# Nanobody designs against an ABM domain-containing protein

The target was an ABM domain-containing protein from Micrococcales.

Target sequence: MPQPDVTVVRVVPQPGRTEAVLAVMREVVPIIHEEDGNLLYTVNVEANGDIWFVEKWASREHADRHGRESSVIPILVERTTHLMQGPPEIHSLVPVPIGGAKGAL

Starting nanobody, numbered sequentially along the chain: QVQLQESGGGLVQAGGSLRLSCAASERNSNLLAMGWFRQAPGREREFLAQIMADSGKTYYAESVKDRTTISRDNAKNTVYLEMNNLNADDTGIYFCAAILPDAGSPLGYRYYWGQGTQVTVSS

Predicted starting complex, target first:
């Protein structure tokens, strides 16, 4: 069985632009949820307006295919990159499940 | 891998104008967008402008949009930033950025950066 891929992404919207980014995500995230191998794709807002994505994919290959082939990628580039203060911060992670369901992502 | 070279920085009088250029090391048909950022001392890097590779559509930060123009010469694989009515707050390092597809990235794209060019606005 291939191991799941966990990725955490932080983006920093320009001042006053957090809701504009969220509006785009409301359109694209449901599409991502229907993609083969997506197990989790969540959107989380910090008090300072920064946005955190927590993603889980069935395998690294499923995550790579999303990056390579997803119809949302051009949409995200055109509609969100100009709303950001800087580049995204990306963390590719190996899950270390500890305990039962509460220790697994 | 794309390499980006900025030029046109230097000392500029307040009220004056700058024109920066950024040449990509080679033509890249997969380019999604190019843009400009700047970084003042002690501050975070700040978005200024972006131009989409396919459509040529342009975007600007609200703080500079009334005095800034981004443009592109596809034949020369070069992007330009023009900014007028400069003041001391415009002092900083100006960075060219290219956005390309990256299947290895969870986002499907990544930024490539130039070395930056210093702009200093004197009073």

All structures and outcomes were computed rather than measured, with each effect resting on an assessment of the predicted interface.

## Design 1: leucine in place of Gly108, serine in place of Tyr111

With these two binder mutations, the nanobody was predicted to grip far more loosely than the starting design, which remained the running best. No reliable pose emerged. Serine removed a ring that had rested on target Pro87 and Pro88, while leucine may have crowded the space near target Gly67 and Ile73.

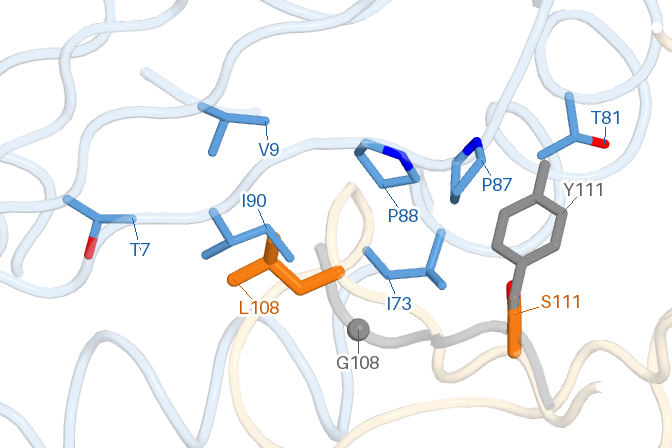
Leucine for Gly108 and serine for Tyr111, overlaid on the earlier pose near target Ile73, Pro87 and Pro88, with old side chains gray, new ones orange and target residues blue. Throughout, dashed lines are the polar contacts of just the one model drawn; a bond that most other predictions lack is treated as absent in the text.

## Design 2: tyrosine in place of Met52, arginine in place of Pro106

The prediction was that this pair enhanced binding, and it became the running best. In CDR2, Tyr52 kept methionine's contacts with target Val77 and Glu78 and added hydrogen bonds to their backbones and to Thr81 and His82. In CDR3, Arg106 formed a salt bridge with target Glu55, though it lay near the like-charged Arg60. Either mutation could have supplied the gain.

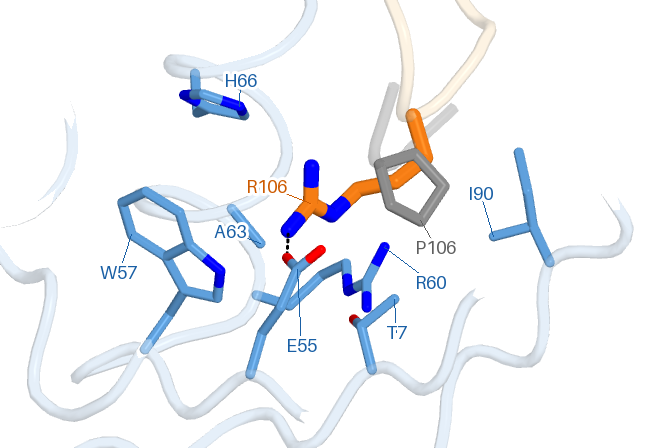
Arginine for Pro106, with target Thr7, Glu55, Arg60 and Ile90.

## Design 3: tyrosine in place of Arg106, histidine in place of Tyr109

The computed verdict was greatly reduced binding, with no dependable pose. Tyrosine could not reproduce the salt bridge to target Glu55, and the smaller, more polar histidine probably covered target Val77 and Thr81 less well.

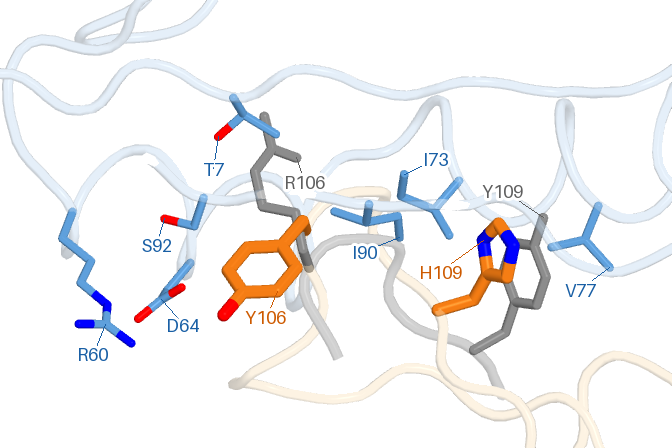
Tyrosine for Arg106 and histidine for Tyr109, with target Thr7, Arg60 and Val77.

## Design 4: alanine in place of Leu32, serine in place of Tyr111

Against the running best, this pair likely lost heavily on binding, and its placement was uncertain. Both mutations cut away nonpolar surface, from the CDR1 leucine touching target Val77 and from the ring on target Pro87.

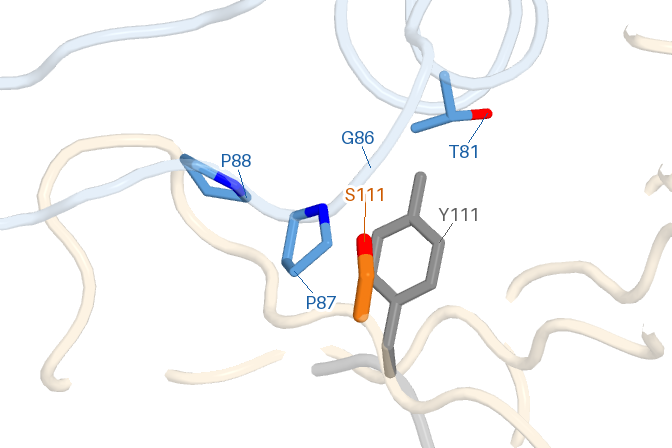
Serine for Tyr111, with target Gly86, Pro87 and Pro88.

## Design 5: phenylalanine in place of Tyr52, serine in place of Tyr109

Once these mutations were made, the predicted grip was far looser and no trustworthy pose remained. Phenylalanine lacked the hydroxyl for hydrogen bonding to the target helix, and serine gave up the ring against target Val77 and Thr81. Either loss might have sufficed.

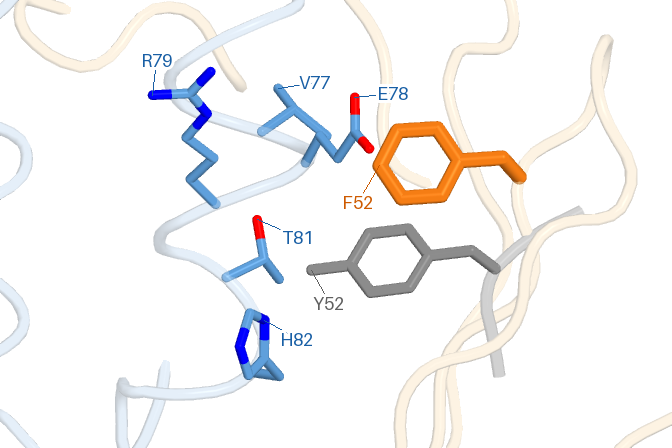
Phenylalanine for Tyr52, with target Val77, Glu78, Thr81 and His82.

## Design 6: tyrosine in place of Arg106, lysine in place of Tyr111

This combination likely diminished binding sharply, leaving the pose unresolved. It removed the salt bridge to target Glu55 and offered target Pro87 a flexible, charged chain instead of a flat ring, probably a poor exchange.

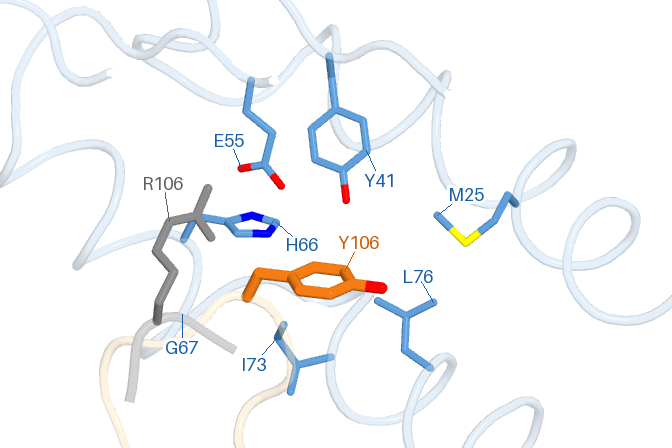
Tyrosine for Arg106, overlaid on the earlier pose near target Tyr41, Glu55 and His66.

## Design 7: leucine in place of Tyr52, leucine in place of Tyr109

The predicted verdict was much weaker binding, again without a reliable pose. Both tyrosines had lain against target Val77 and Thr81 or their neighbors. Hydrophobic bulk alone apparently could not replace both rings and the hydrogen bonds of binder Tyr52.

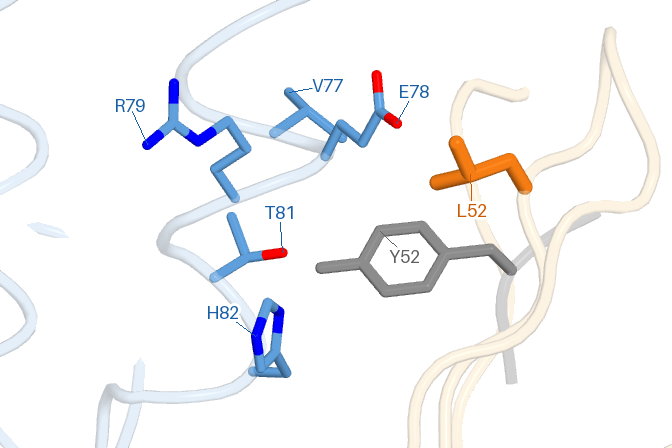
Leucine for Tyr52, with target Val77, Glu78, Thr81 and His82.

## Design 8: arginine in place of Leu107, arginine in place of Tyr111

Compared with the running best, this design lost badly on predicted binding. Binder Arg107 touched target Val9 and Ile90, while Arg111 left target Pro87 to hydrogen-bond with the Thr81 backbone. Framework residues Phe37 and Phe47 also lost contacts with the target's Gln85–Gly86 loop.

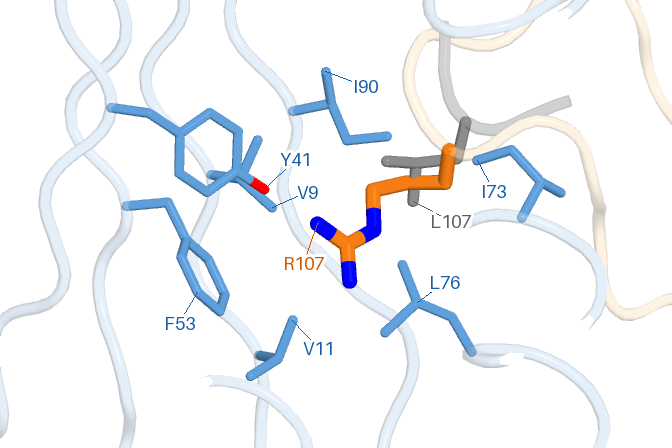
Arginine for Leu107, with target Val9, Tyr41 and Ile90.

## Design 9: arginine in place of Leu107, tryptophan in place of Tyr111

With this pair, the binder was expected to grip more tightly, making it the running best. Arg107 lay along target Val9, Pro88 and Ile90 and hydrogen-bonded to Tyr41, while Trp111 covered target Gly86 and Pro87. Only position 111 differed from design 8, so tryptophan clearly outperformed arginine there, probably because a ring suited the proline surface.

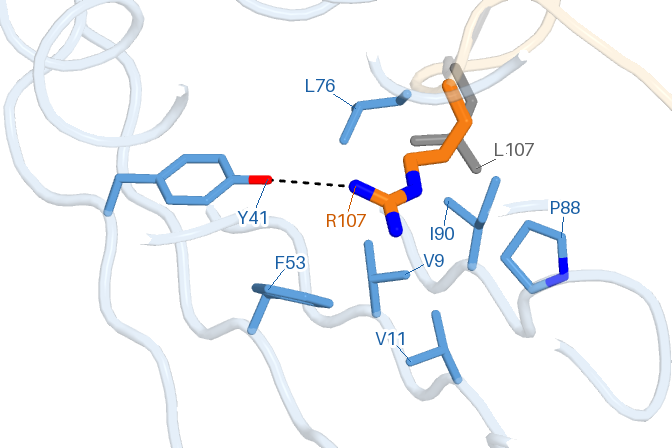
Arginine for Leu107, with target Val9, Tyr41, Pro88 and Ile90.

## Design 10: arginine in place of Lys57, phenylalanine in place of Tyr109

According to the prediction, these mutations greatly diminished binding. Yet Phe109 kept tyrosine's contacts with target Val77, Thr81 and Pro88, and Arg57 merely grazed target Glu78. Binder Arg107 traded target Pro88 for a salt bridge with Glu55. The contacts did not explain so large a drop.

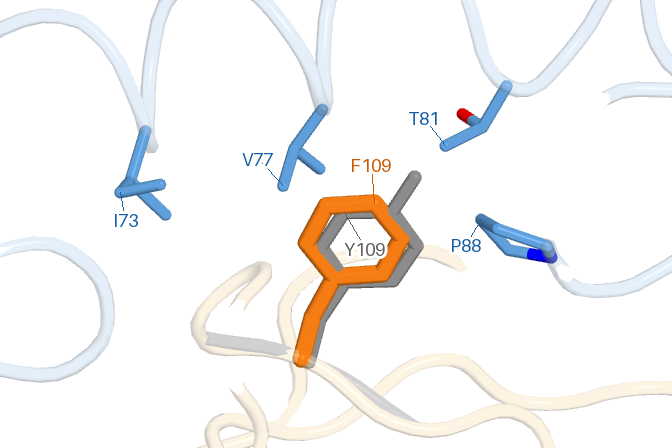
Phenylalanine for Tyr109, with target Val77, Thr81 and Pro88.

## Design 11: aspartate in place of Gly108, glutamate in place of Tyr109

The modelled verdict was severely reduced binding. The pose shifted, Asp108 found no stable partner, and Glu109 abandoned target Val77, Thr81 and Pro88 for Pro87. Burying two carboxylates on this largely nonpolar patch was probably too costly.

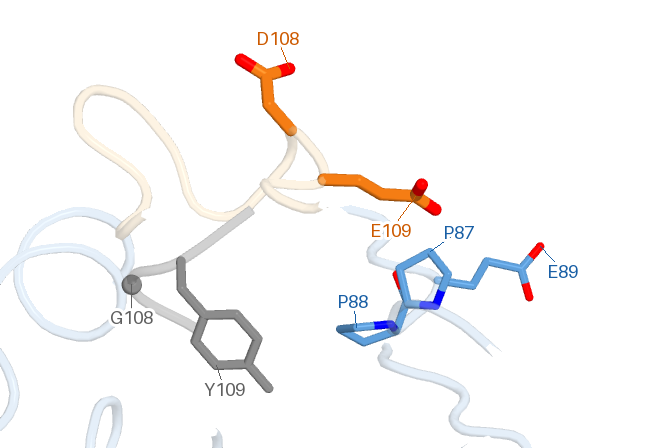
Aspartate for Gly108 and glutamate for Tyr109 near target Pro87, Pro88 and Glu89, with the old binder overlaid on the new pose.

## Design 12: histidine in place of Gln50, asparagine in place of Arg106

This pair likely fell far behind the running best on binding. His50 touched target Thr81 and His82 but lost glutamine's hydrogen bond to Thr81. Arg106 had by then formed salt bridges with target Asp5 and Asp64 and hydrogen bonds with Thr7 and Ser92, whereas asparagine only brushed the surface.

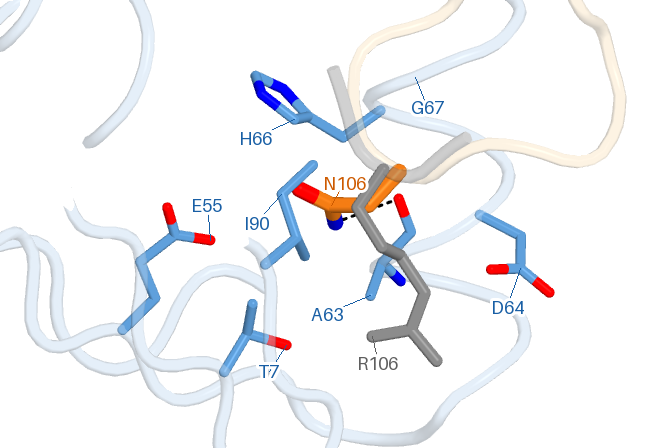
Asparagine for Arg106, with target Thr7, Ala63 and Asp64.

## Design 13: isoleucine in place of Leu32, valine in place of Tyr52

These mutations left the binder with a far looser predicted grip. Ile32 still met target Val77, but Val52 reached only Glu78 and made none of tyrosine's hydrogen bonds. Binder Gln50 also lost target Thr81 and His82, suggesting that the short valine had undermined its neighbors.

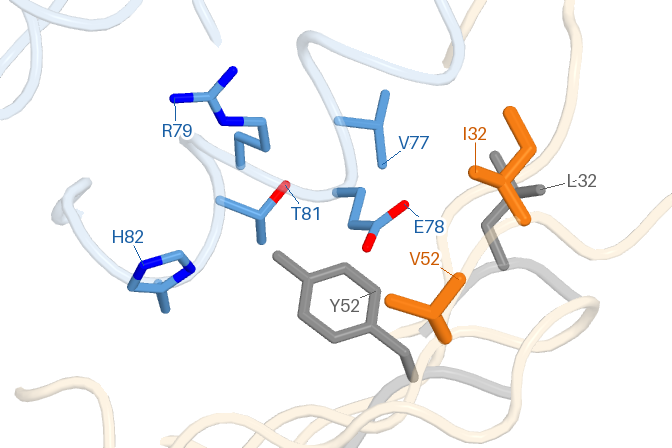
Valine for Tyr52 and isoleucine for Leu32, with target Val77, Glu78 and His82.

## Design 14: proline in place of Arg106, tyrosine in place of Trp111

The prediction indicated enhanced binding, and this became the running best. Both mutations restored starting residues. Pro106 gave up the salt bridges but sat against target Ala63 and Ile90, and Tyr111 spanned target Gly86, Pro87 and Pro88. Proline may have steadied the loop and relieved repulsion from target Arg60, though its contribution was not isolated.

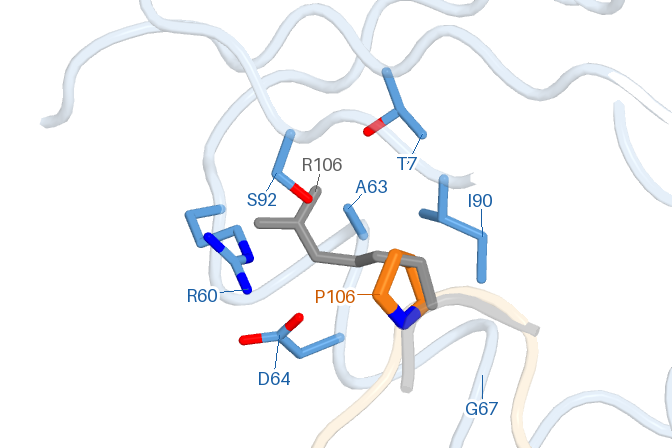
Proline for Arg106, with target Arg60, Ala63, Asp64 and Ile90.

## Design 15: glutamate in place of Ala103, aspartate in place of Tyr109

The computed verdict was much poorer binding, with no credible pose. Glutamate might have paired with target Arg68, which alanine had touched, but aspartate put a charge where a ring had covered target Val77, Thr81 and Pro88.

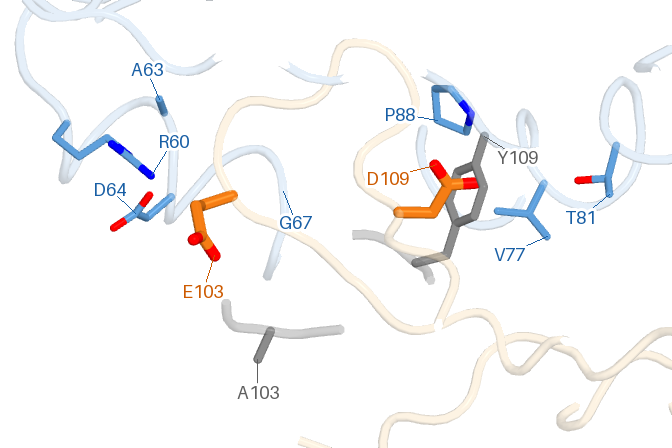
Glutamate for Ala103 and aspartate for Tyr109, with target Arg60, Val77 and Pro88.

## Design 16: phenylalanine in place of Ser105, asparagine in place of Tyr109

Against the running best, this design likely lost by a wide margin and could not be placed reliably. Serine had only skimmed target Asp64, Gly67 and Ile90, where phenylalanine may not have fitted. Even an uncharged asparagine probably left too little nonpolar surface against target Val77 and Pro88.

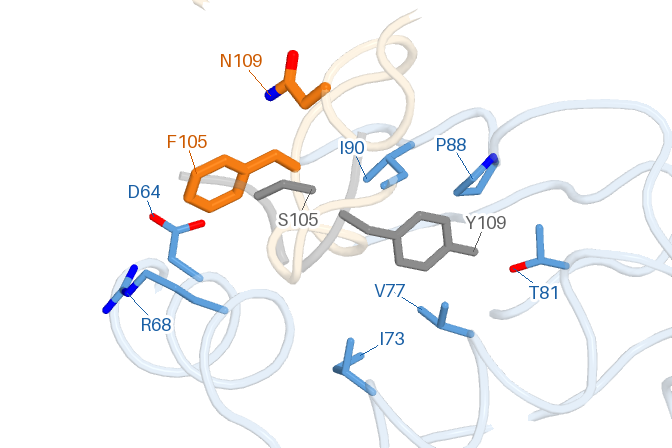
Phenylalanine for Ser105 and asparagine for Tyr109, with target Asp64, Val77 and Ile90.

## Design 17: glycine in place of Pro106, glutamine in place of Tyr111

After these mutations, the expected grip was far looser. Gly106 made a backbone hydrogen bond to target His66 but lost Ala63 and Ile90, and probably made the loop more flexible. Gln111 retained only target Pro87, and binder Phe47 lost its hydrogen bond to target Gln85.

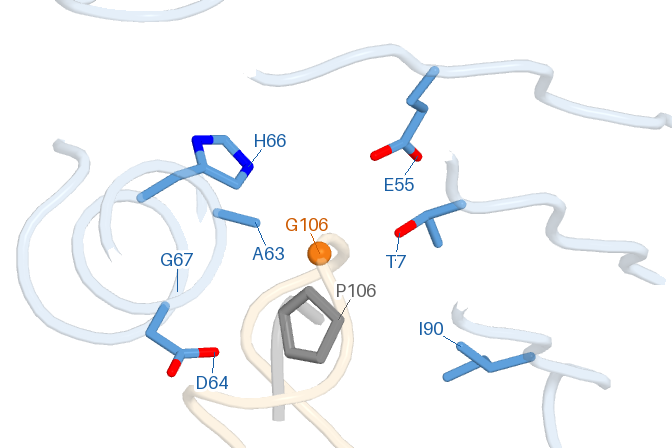
Glycine for Pro106, with target Ala63, His66 and Ile90.

## Design 18: valine in place of Ala103, glutamine in place of Gly104

This pair likely had little effect on binding, and the running best stood. Valine met target Arg68 as alanine had, and glutamine, like glycine, scarcely reached target Arg60 and Asp64. This edge apparently had room for larger side chains without rewarding them.

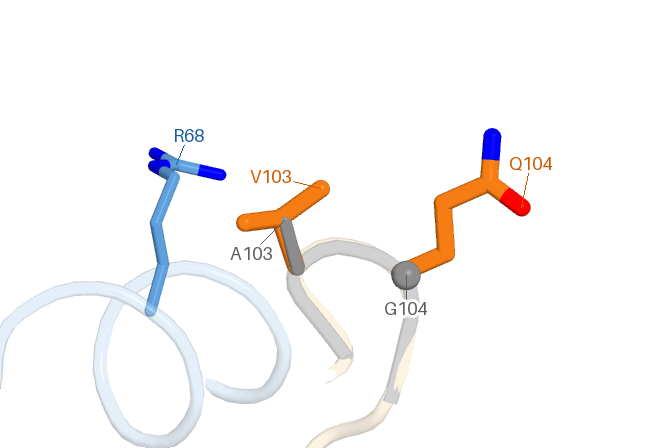
Valine for Ala103 and glutamine for Gly104, with target Arg68.

## Design 19: histidine in place of Tyr52, leucine in place of Tyr59

The predicted verdict was sharply reduced binding. Leu59 still touched target His82, but His52 held no lasting contact, perhaps being too short to reach tyrosine's partners. Binder Glu62 also lost its salt bridge with target Arg17.

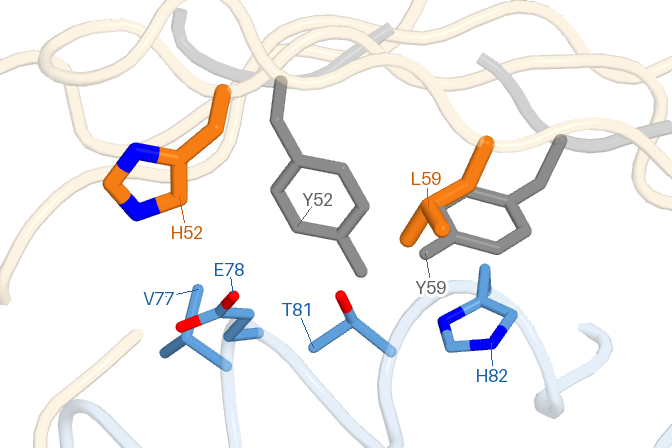
Histidine for Tyr52 and leucine for Tyr59, with target Val77, Glu78 and His82.

## The resulting design

Design 14 was the best overall, with a confidently modelled interface and far better predicted binding than the start. It retained two mutations: tyrosine in place of Met52 and arginine in place of Leu107.

Final sequence: QVQLQESGGGLVQAGGSLRLSCAASERNSNLLAMGWFRQAPGREREFLAQIYADSGKTYYAESVKDRTTISRDNAKNTVYLEMNNLNADDTGIYFCAAILPDAGSPRGYRYYWGQGTQVTVSS

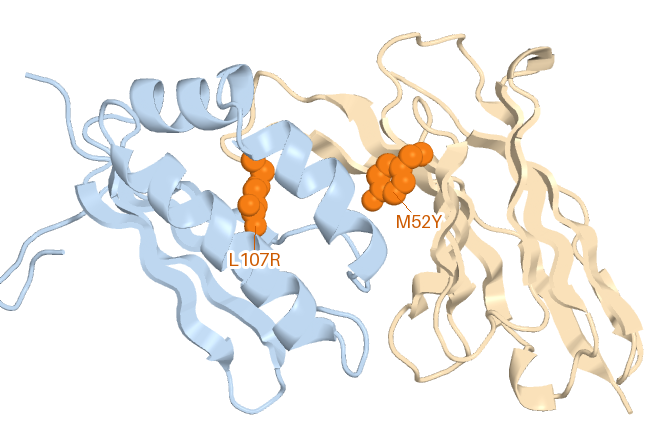
The final complex, with the target pale blue, the binder pale orange and side chains that differ from the start as orange spheres.

## What the target wanted

The predictions favored tyrosine at binder position 52, packing and hydrogen-bonding along target Val77, Glu78, Thr81 and His82, with binder Gln50 and Tyr59 alongside. They also favored tyrosine at 109, bridging target Val77, Thr81 and Pro88, and an aromatic ring at 111 over target Gly86 to Pro88. Framework Phe37, Phe47 and Trp113 lined the same target loop.

Toward the target's strands, the preferred combination was binder Pro106 against Ala63 and Ile90, with Arg107 laying its long chain over Val9 and Ile90. Binder positions 103 and 104 appeared tolerant.

The predictions argued against replacing Tyr52 or Tyr109, even conservatively, against small or charged residues at 111, and possibly against enlarging Gly108. Because mutations came in pairs, most of these preferences remained inferences from recurring patterns.